A surface that mixes charged side chains with small nonpolar patches poses an awkward problem: a binder has to cover the greasy parts without stranding polar groups away from water. This site on L-fuculose phosphate aldolase, from the Terrabacteria group, was such a surface, and its partner was a 69-residue minibinder. All structures and binding outcomes described here were computed, not measured.

Target sequence: MEYQETRKKVLEIAVKCLEKGLIHGTAGNVSMRVPGEDVIIITPTRIFYDQLTPEQLPAISLHAELLDGEFKPSSEAPMHTAIYRARKNLNGIVHTHSMFATVFSILEKEIPPMMPPSTPYAPVPVAPFELPGSEELGQAAVKALGEDKMVCTLQNHGLLAACPTLDRAFSAAEYIEECAQLAYWTMQAGKMNPITDEAVKILRERMLKGIAV

Starting binder sequence: NSNLDYSDLSLKDFNILIQAYDLFIAAAEEGGDAAVDASFERTARRLAERGLADLIDKLRELHDDFKAQ

The binder met the target mainly through its first helix. Each trial made one or more substitutions in the working design, the best binder so far, and was judged against it.

The first trial changed Leu23 to Thr in helix 1, where the leucine rested against the target's Pro164. The variant ranked far worse, and the model could not place it reliably. Threonine, shorter and more polar, probably made a poor cover for the proline ring.

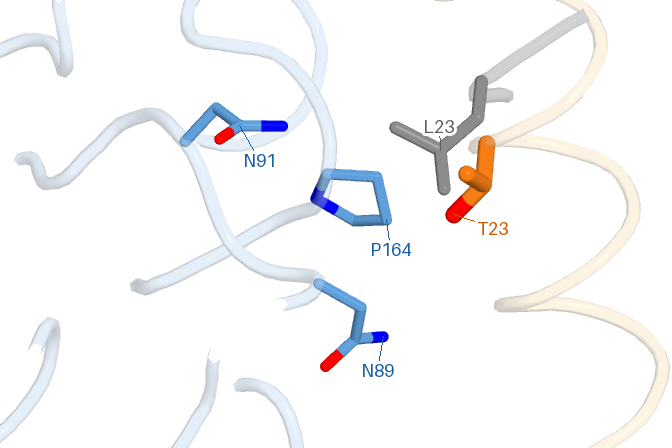
Leu23 to Thr, with the old side chain in gray, the new one in orange, and target residues Asn89, Asn91 and Pro164 in blue. These views use one predicted model apiece and draw its polar contacts as dashes; the text follows the consensus of the predictions, so the two can differ.

Next came Asp65 to Thr, at a helix 3 position with no consistent target contact. Predicted binding was essentially unchanged, so the aspartate stayed. Threonine touched the target's Ala212 and Val213 and hydrogen-bonded to the Ala212 backbone, a reminder that added contacts need not improve a design.

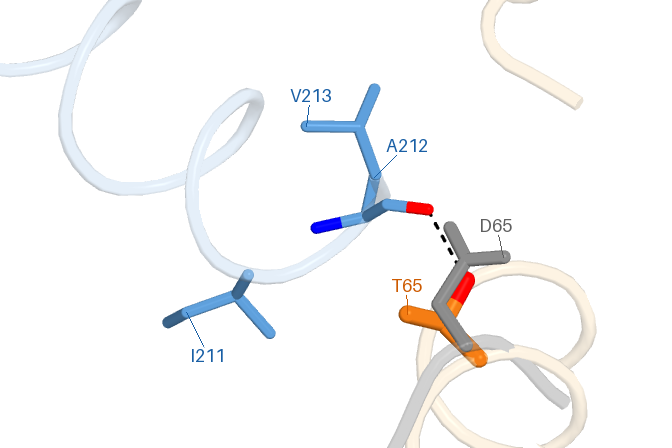
Asp65 to Thr, beside target residues Ile211, Ala212 and Val213.

Tyr21 to Arg replaced a helix 1 residue that also lacked a regular partner. The variant was predicted to bind more tightly and became the working design. Arginine lay against the target's Leu208 and hydrogen-bonded to its backbone. It likely suited this spot by combining a hydrocarbon stem for packing with a tip that donates hydrogen bonds.

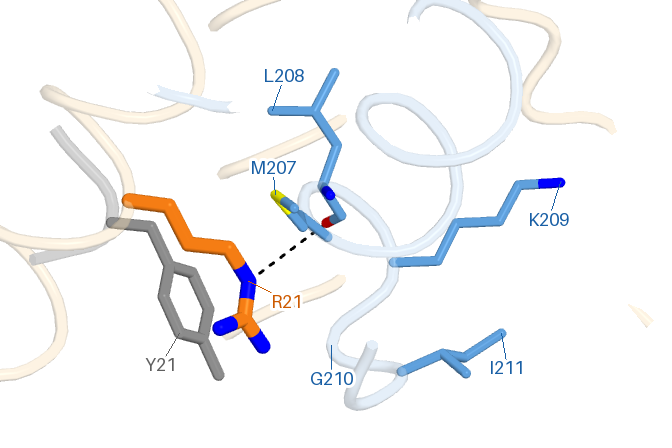
Tyr21 to Arg, with the target stretch from Met207 to Ile211.

Leu23 to Arg altered a leucine that now touched the target's Asn89 as well as Pro164. The predicted effect was strongly negative. Arginine reached only Asn89, and the binder's Leu11 and Phe14 lost contact with target Lys201. Trading the proline's nonpolar neighbor for a charged one was the probable cost.

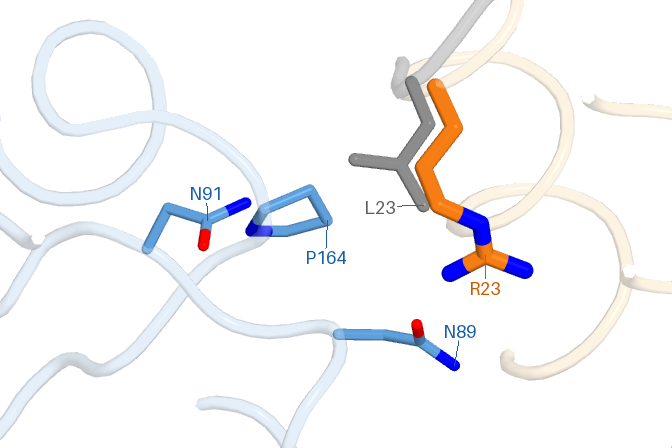
Leu23 to Arg, near target residues Asn89, Asn91 and Pro164.

The fifth trial changed Gln19 to Leu in helix 1. Glutamine had hydrogen-bonded to the target's Arg87, Asn89 and Asp148 backbone while leaning on Met150 and Pro164. By the model, the variant was much less likely to bind, and no dependable arrangement of the complex emerged. Lost hydrogen bonds, leucine's branched shape or both could have been responsible.

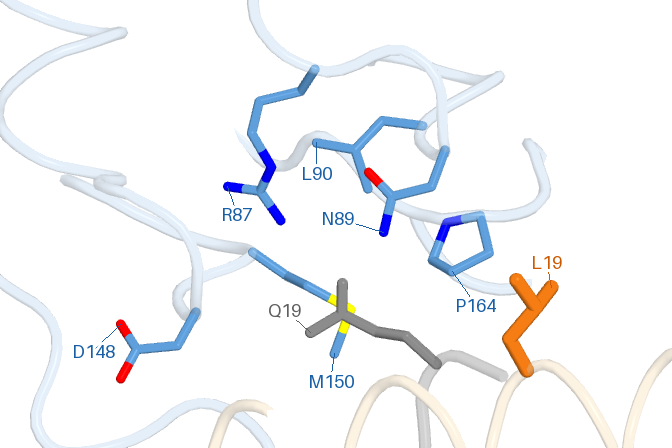
Gln19 to Leu, among target residues including Arg87, Asn89, Met150 and Pro164.

One helical turn away, Asn15 to His replaced a side chain that hydrogen-bonded to the target's Asp148 and Arg204. It ranked far worse. Histidine instead bonded to the backbone of target Pro120 and touched Tyr121 and Met150. The binder shifted, and its Leu11 came away from target Lys201 and Arg204, suggesting that the ring could not fit where the small amide had.

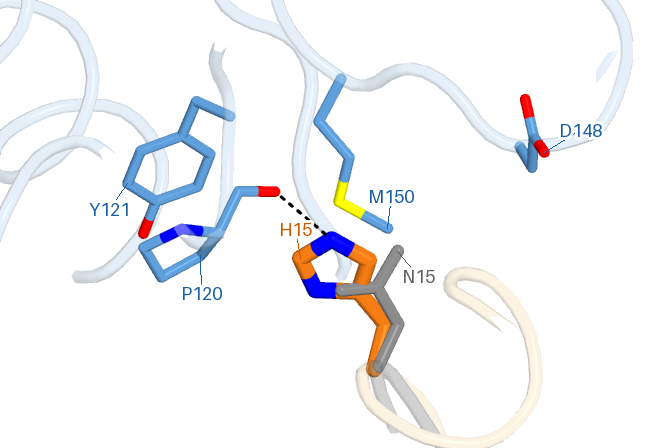
Asn15 to His, with the old binder laid onto the new pose, near target residues Pro120, Tyr121, Asp148 and Met150.

Phe14 to Leu removed a helix 1 ring that lay across the target's Lys201, Arg204, Glu205 and Leu208. The predicted effect was positive, and the substitution was carried forward. Leucine kept those partners except Leu208, while the binder's Ser2, Ser7 and Asn15 gained contacts. A smaller nonpolar group may have let the binder settle more comfortably against the carbon stems of the charged target residues.

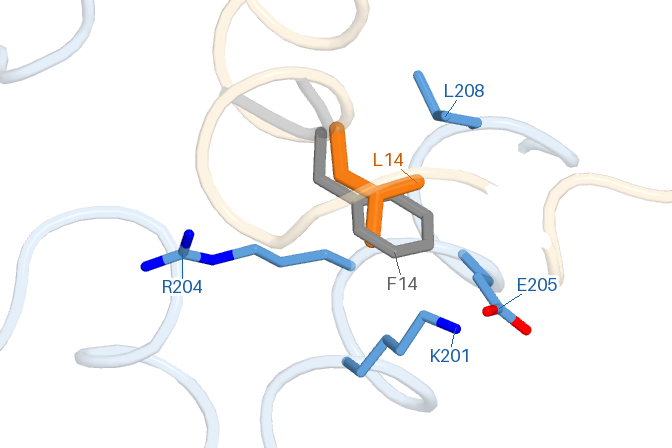
Phe14 to Leu, facing target residues Lys201, Arg204, Glu205 and Leu208.

The eighth trial paired Asn15 to Trp with Leu17 to Gln. Asparagine had been bonding to the target's Arg204 and the backbones of Pro120 and Asp148, and leucine had touched Leu208. The variant was predicted to bind far more weakly and had no well-defined placement. Bulk at position 15 would fit the histidine result, but the lost nonpolar contact at 17 may also have mattered.

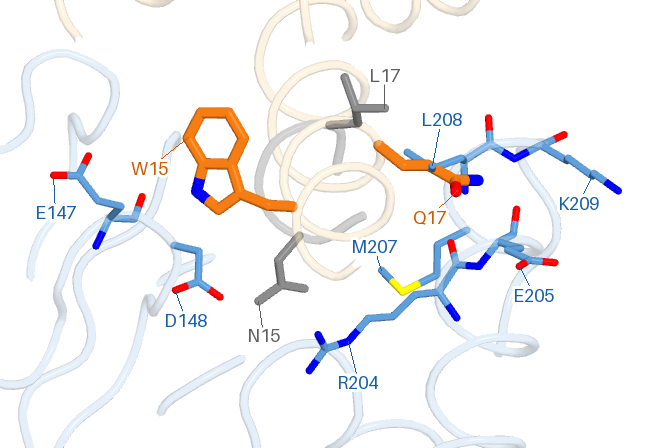
Asn15 to Trp and Leu17 to Gln, laid onto the earlier design's pose, with target residues including Asp148, Arg204 and Leu208.

In helix 2, Arg46 to Gln changed a residue that sat against the target's Lys88. The ranking hardly moved, and arginine was retained. Glutamine made the same contact, so the charge seemed to matter little.

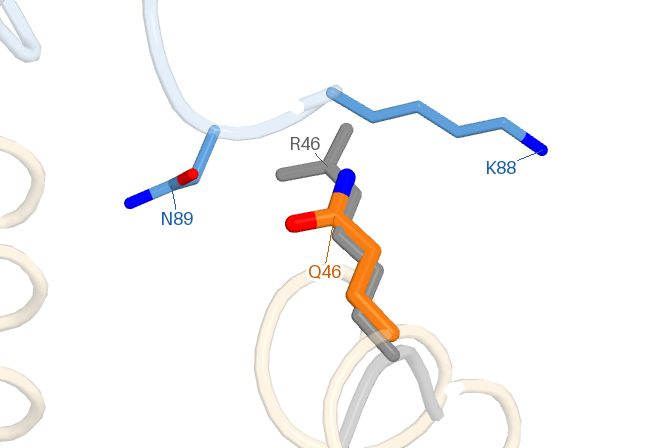
Arg46 to Gln, next to target residues Lys88 and Asn89.

Gln19 to Met returned to the glutamine that bonded to the target's Arg87, Asn89 and Asp148. The predicted effect was neutral, leaving the working design as it was. Methionine gave up those hydrogen bonds but nestled against Asp148, Met150 and Pro164. Since methionine and glutamine are both flexible and unbranched along their stems, leucine's earlier trouble was probably more about shape than polarity.

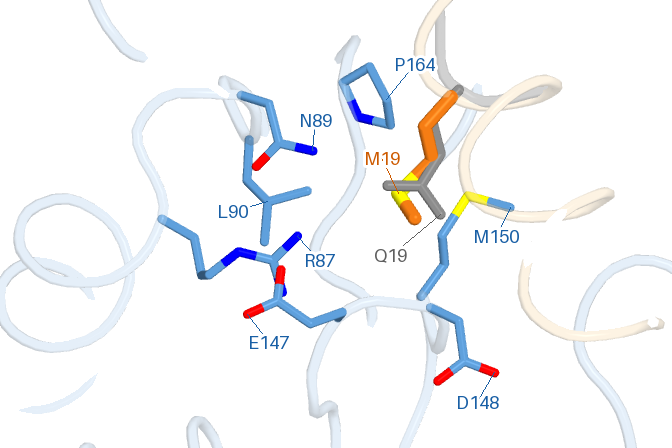
Gln19 to Met, with target residues including Arg87, Asp148, Met150 and Pro164.

Lys12 to Asn and Leu14 to Trp came together in helix 1. Lysine had touched the target's Glu147 and Asp148, and leucine its Lys201, Arg204 and Glu205. The pair ranked far worse. Asparagine only grazed Asp148, while tryptophan contacted target Pro120, Arg204, Met207 and Leu208. The binder's Leu11 lost its seat on target Asp197, Val200 and Lys201. The large ring may have displaced it, though neither substitution was tested alone.

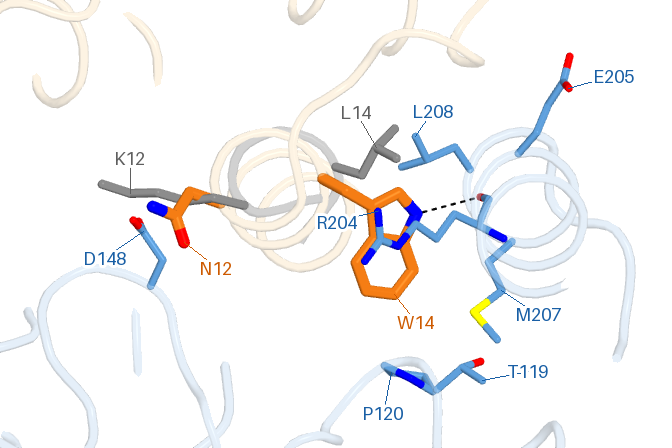
Leu14 to Trp and Lys12 to Asn, with target residues including Pro120, Asp148, Arg204 and Leu208.

The twelfth trial combined Leu4 to Tyr with Leu23 to Ile. Leu4, in the opening loop, had bonded through its backbone to the target's Lys209, and Leu23 had covered Asn89 and Pro164. By the model, binding was about as likely as before, and neither was kept. Tyrosine merely brushed Lys209. Isoleucine still met Pro164, consistent with a preference for nonpolar side chains there.

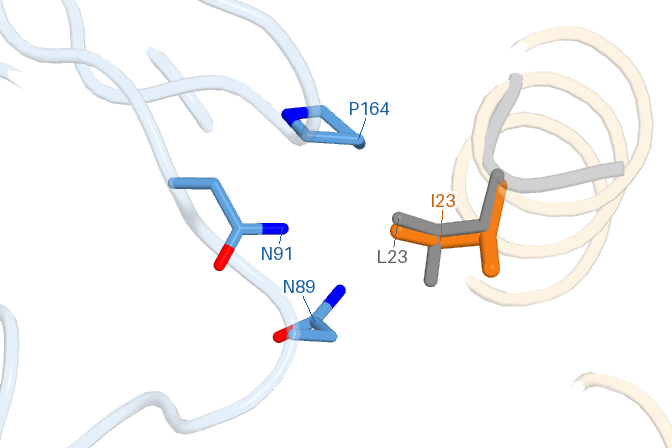
Leu23 to Ile, beside target residues Asn89, Asn91 and Pro164.

Leu23 to Lys and Arg46 to Met replaced the leucine on the target's Asn89 and Pro164 and the arginine on its Lys88. The variant was predicted to bind much more weakly. Lysine still touched Pro164, and methionine met Asn89. Given the earlier arginine result, charge at position 23 was the likelier culprit, although this pairing could not establish that.

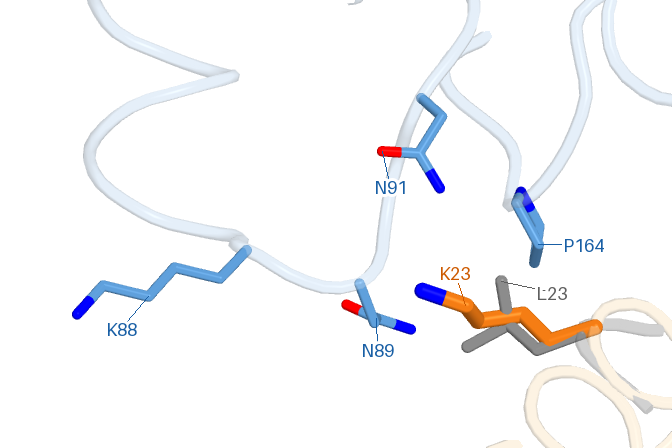
Leu23 to Lys, with target residues Lys88, Asn89, Asn91 and Pro164.

Lys12 to Arg exchanged one positive residue for another beside the target's Glu147 and Asp148. It ranked about the same and was not adopted. Arginine formed a salt bridge with Glu147 and rested on Asp148, so either side chain appeared to suit this acidic loop.

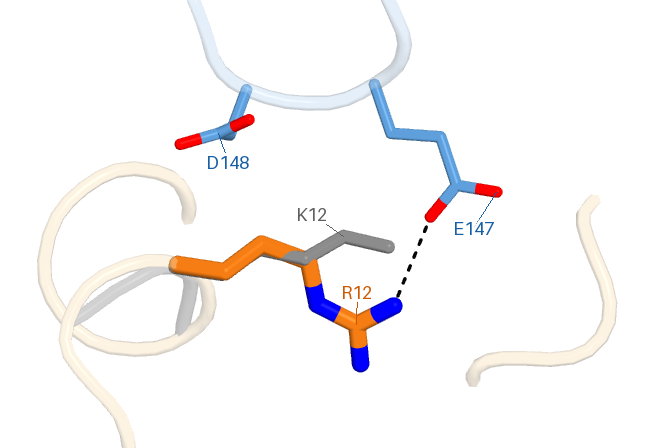
Lys12 to Arg, facing target residues Glu147 and Asp148.

Arg46 to Asn shortened the side chain lying against the target's Lys88. Predicted binding stayed about level, and arginine again remained. Asparagine scarcely reached Lys88 and Asn89, while the binder's Glu49 gained a salt bridge with Lys88, perhaps making up for the loss.

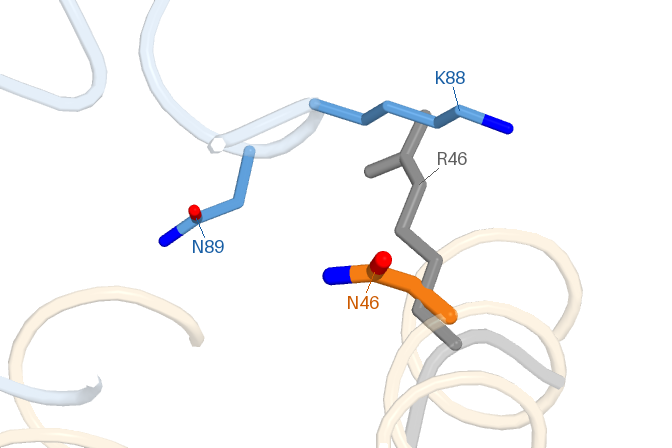
Arg46 to Asn, near target residues Lys88 and Asn89.

Leu4 to Val was tried with Leu52 to Arg. Leu4 had its backbone hydrogen bond to the target's Lys209, whereas Leu52, in helix 3, had no lasting target contact. The variant ranked better and became the working design. Valine only skimmed Lys209 and arginine found no stable partner on the target, so the contacts did not explain the gain, and neither substitution could be credited alone.

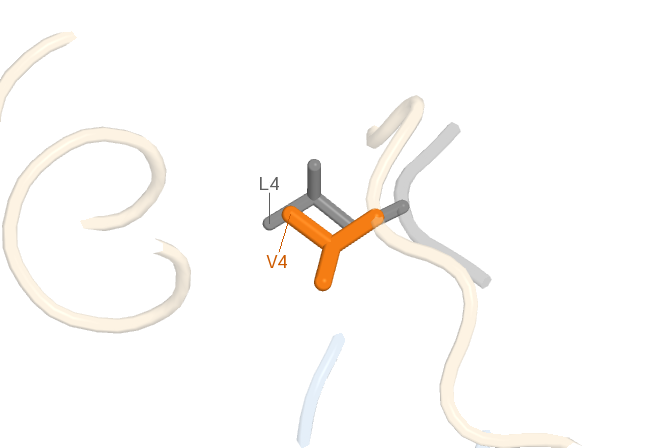
Leu4 to Val, with no target residue close enough to be drawn.

That design was the best overall. It carried Leu4 to Val, Phe14 to Leu, Tyr21 to Arg and Leu52 to Arg, ranked far better than the start, and had a confidently predicted interface.

Final binder sequence: NSNVDYSDLSLKDLNILIQARDLFIAAAEEGGDAAVDASFERTARRLAERGRADLIDKLRELHDDFKAQ

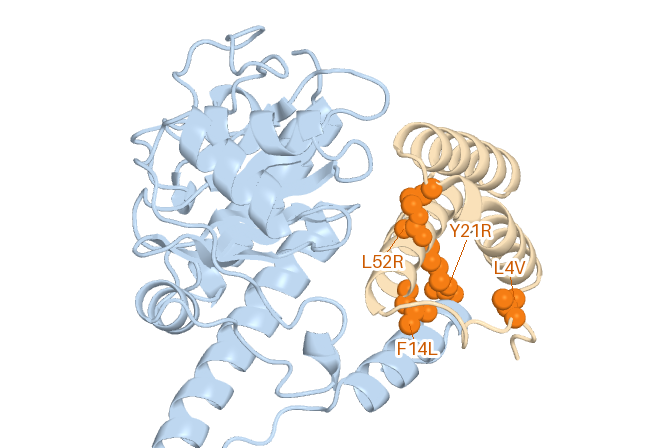
The whole final complex, with the target in pale blue, the binder in pale orange, and side chains that differ from the start as orange spheres.

The predictions favored an interface carried by binder helix 1, with side chains closely matched in size and shape. They preferred leucine to phenylalanine at 14, a small hydrogen-bonding asparagine at 15, flexible glutamine or methionine at 19, arginine at 21 to reach the backbone of target Leu208, and leucine or probably isoleucine at 23 over target Pro164. Lysine or arginine served at 12, while positions 46 and 65 tolerated the single substitutions tried. The binder's Leu11 and Ile18 supplied nonpolar packing and its Asp22 paired with target Arg168, though these were never varied. The model disfavored polar or charged residues at 23, leucine at 19, rings at 15 and, less certainly, tryptophan at 14.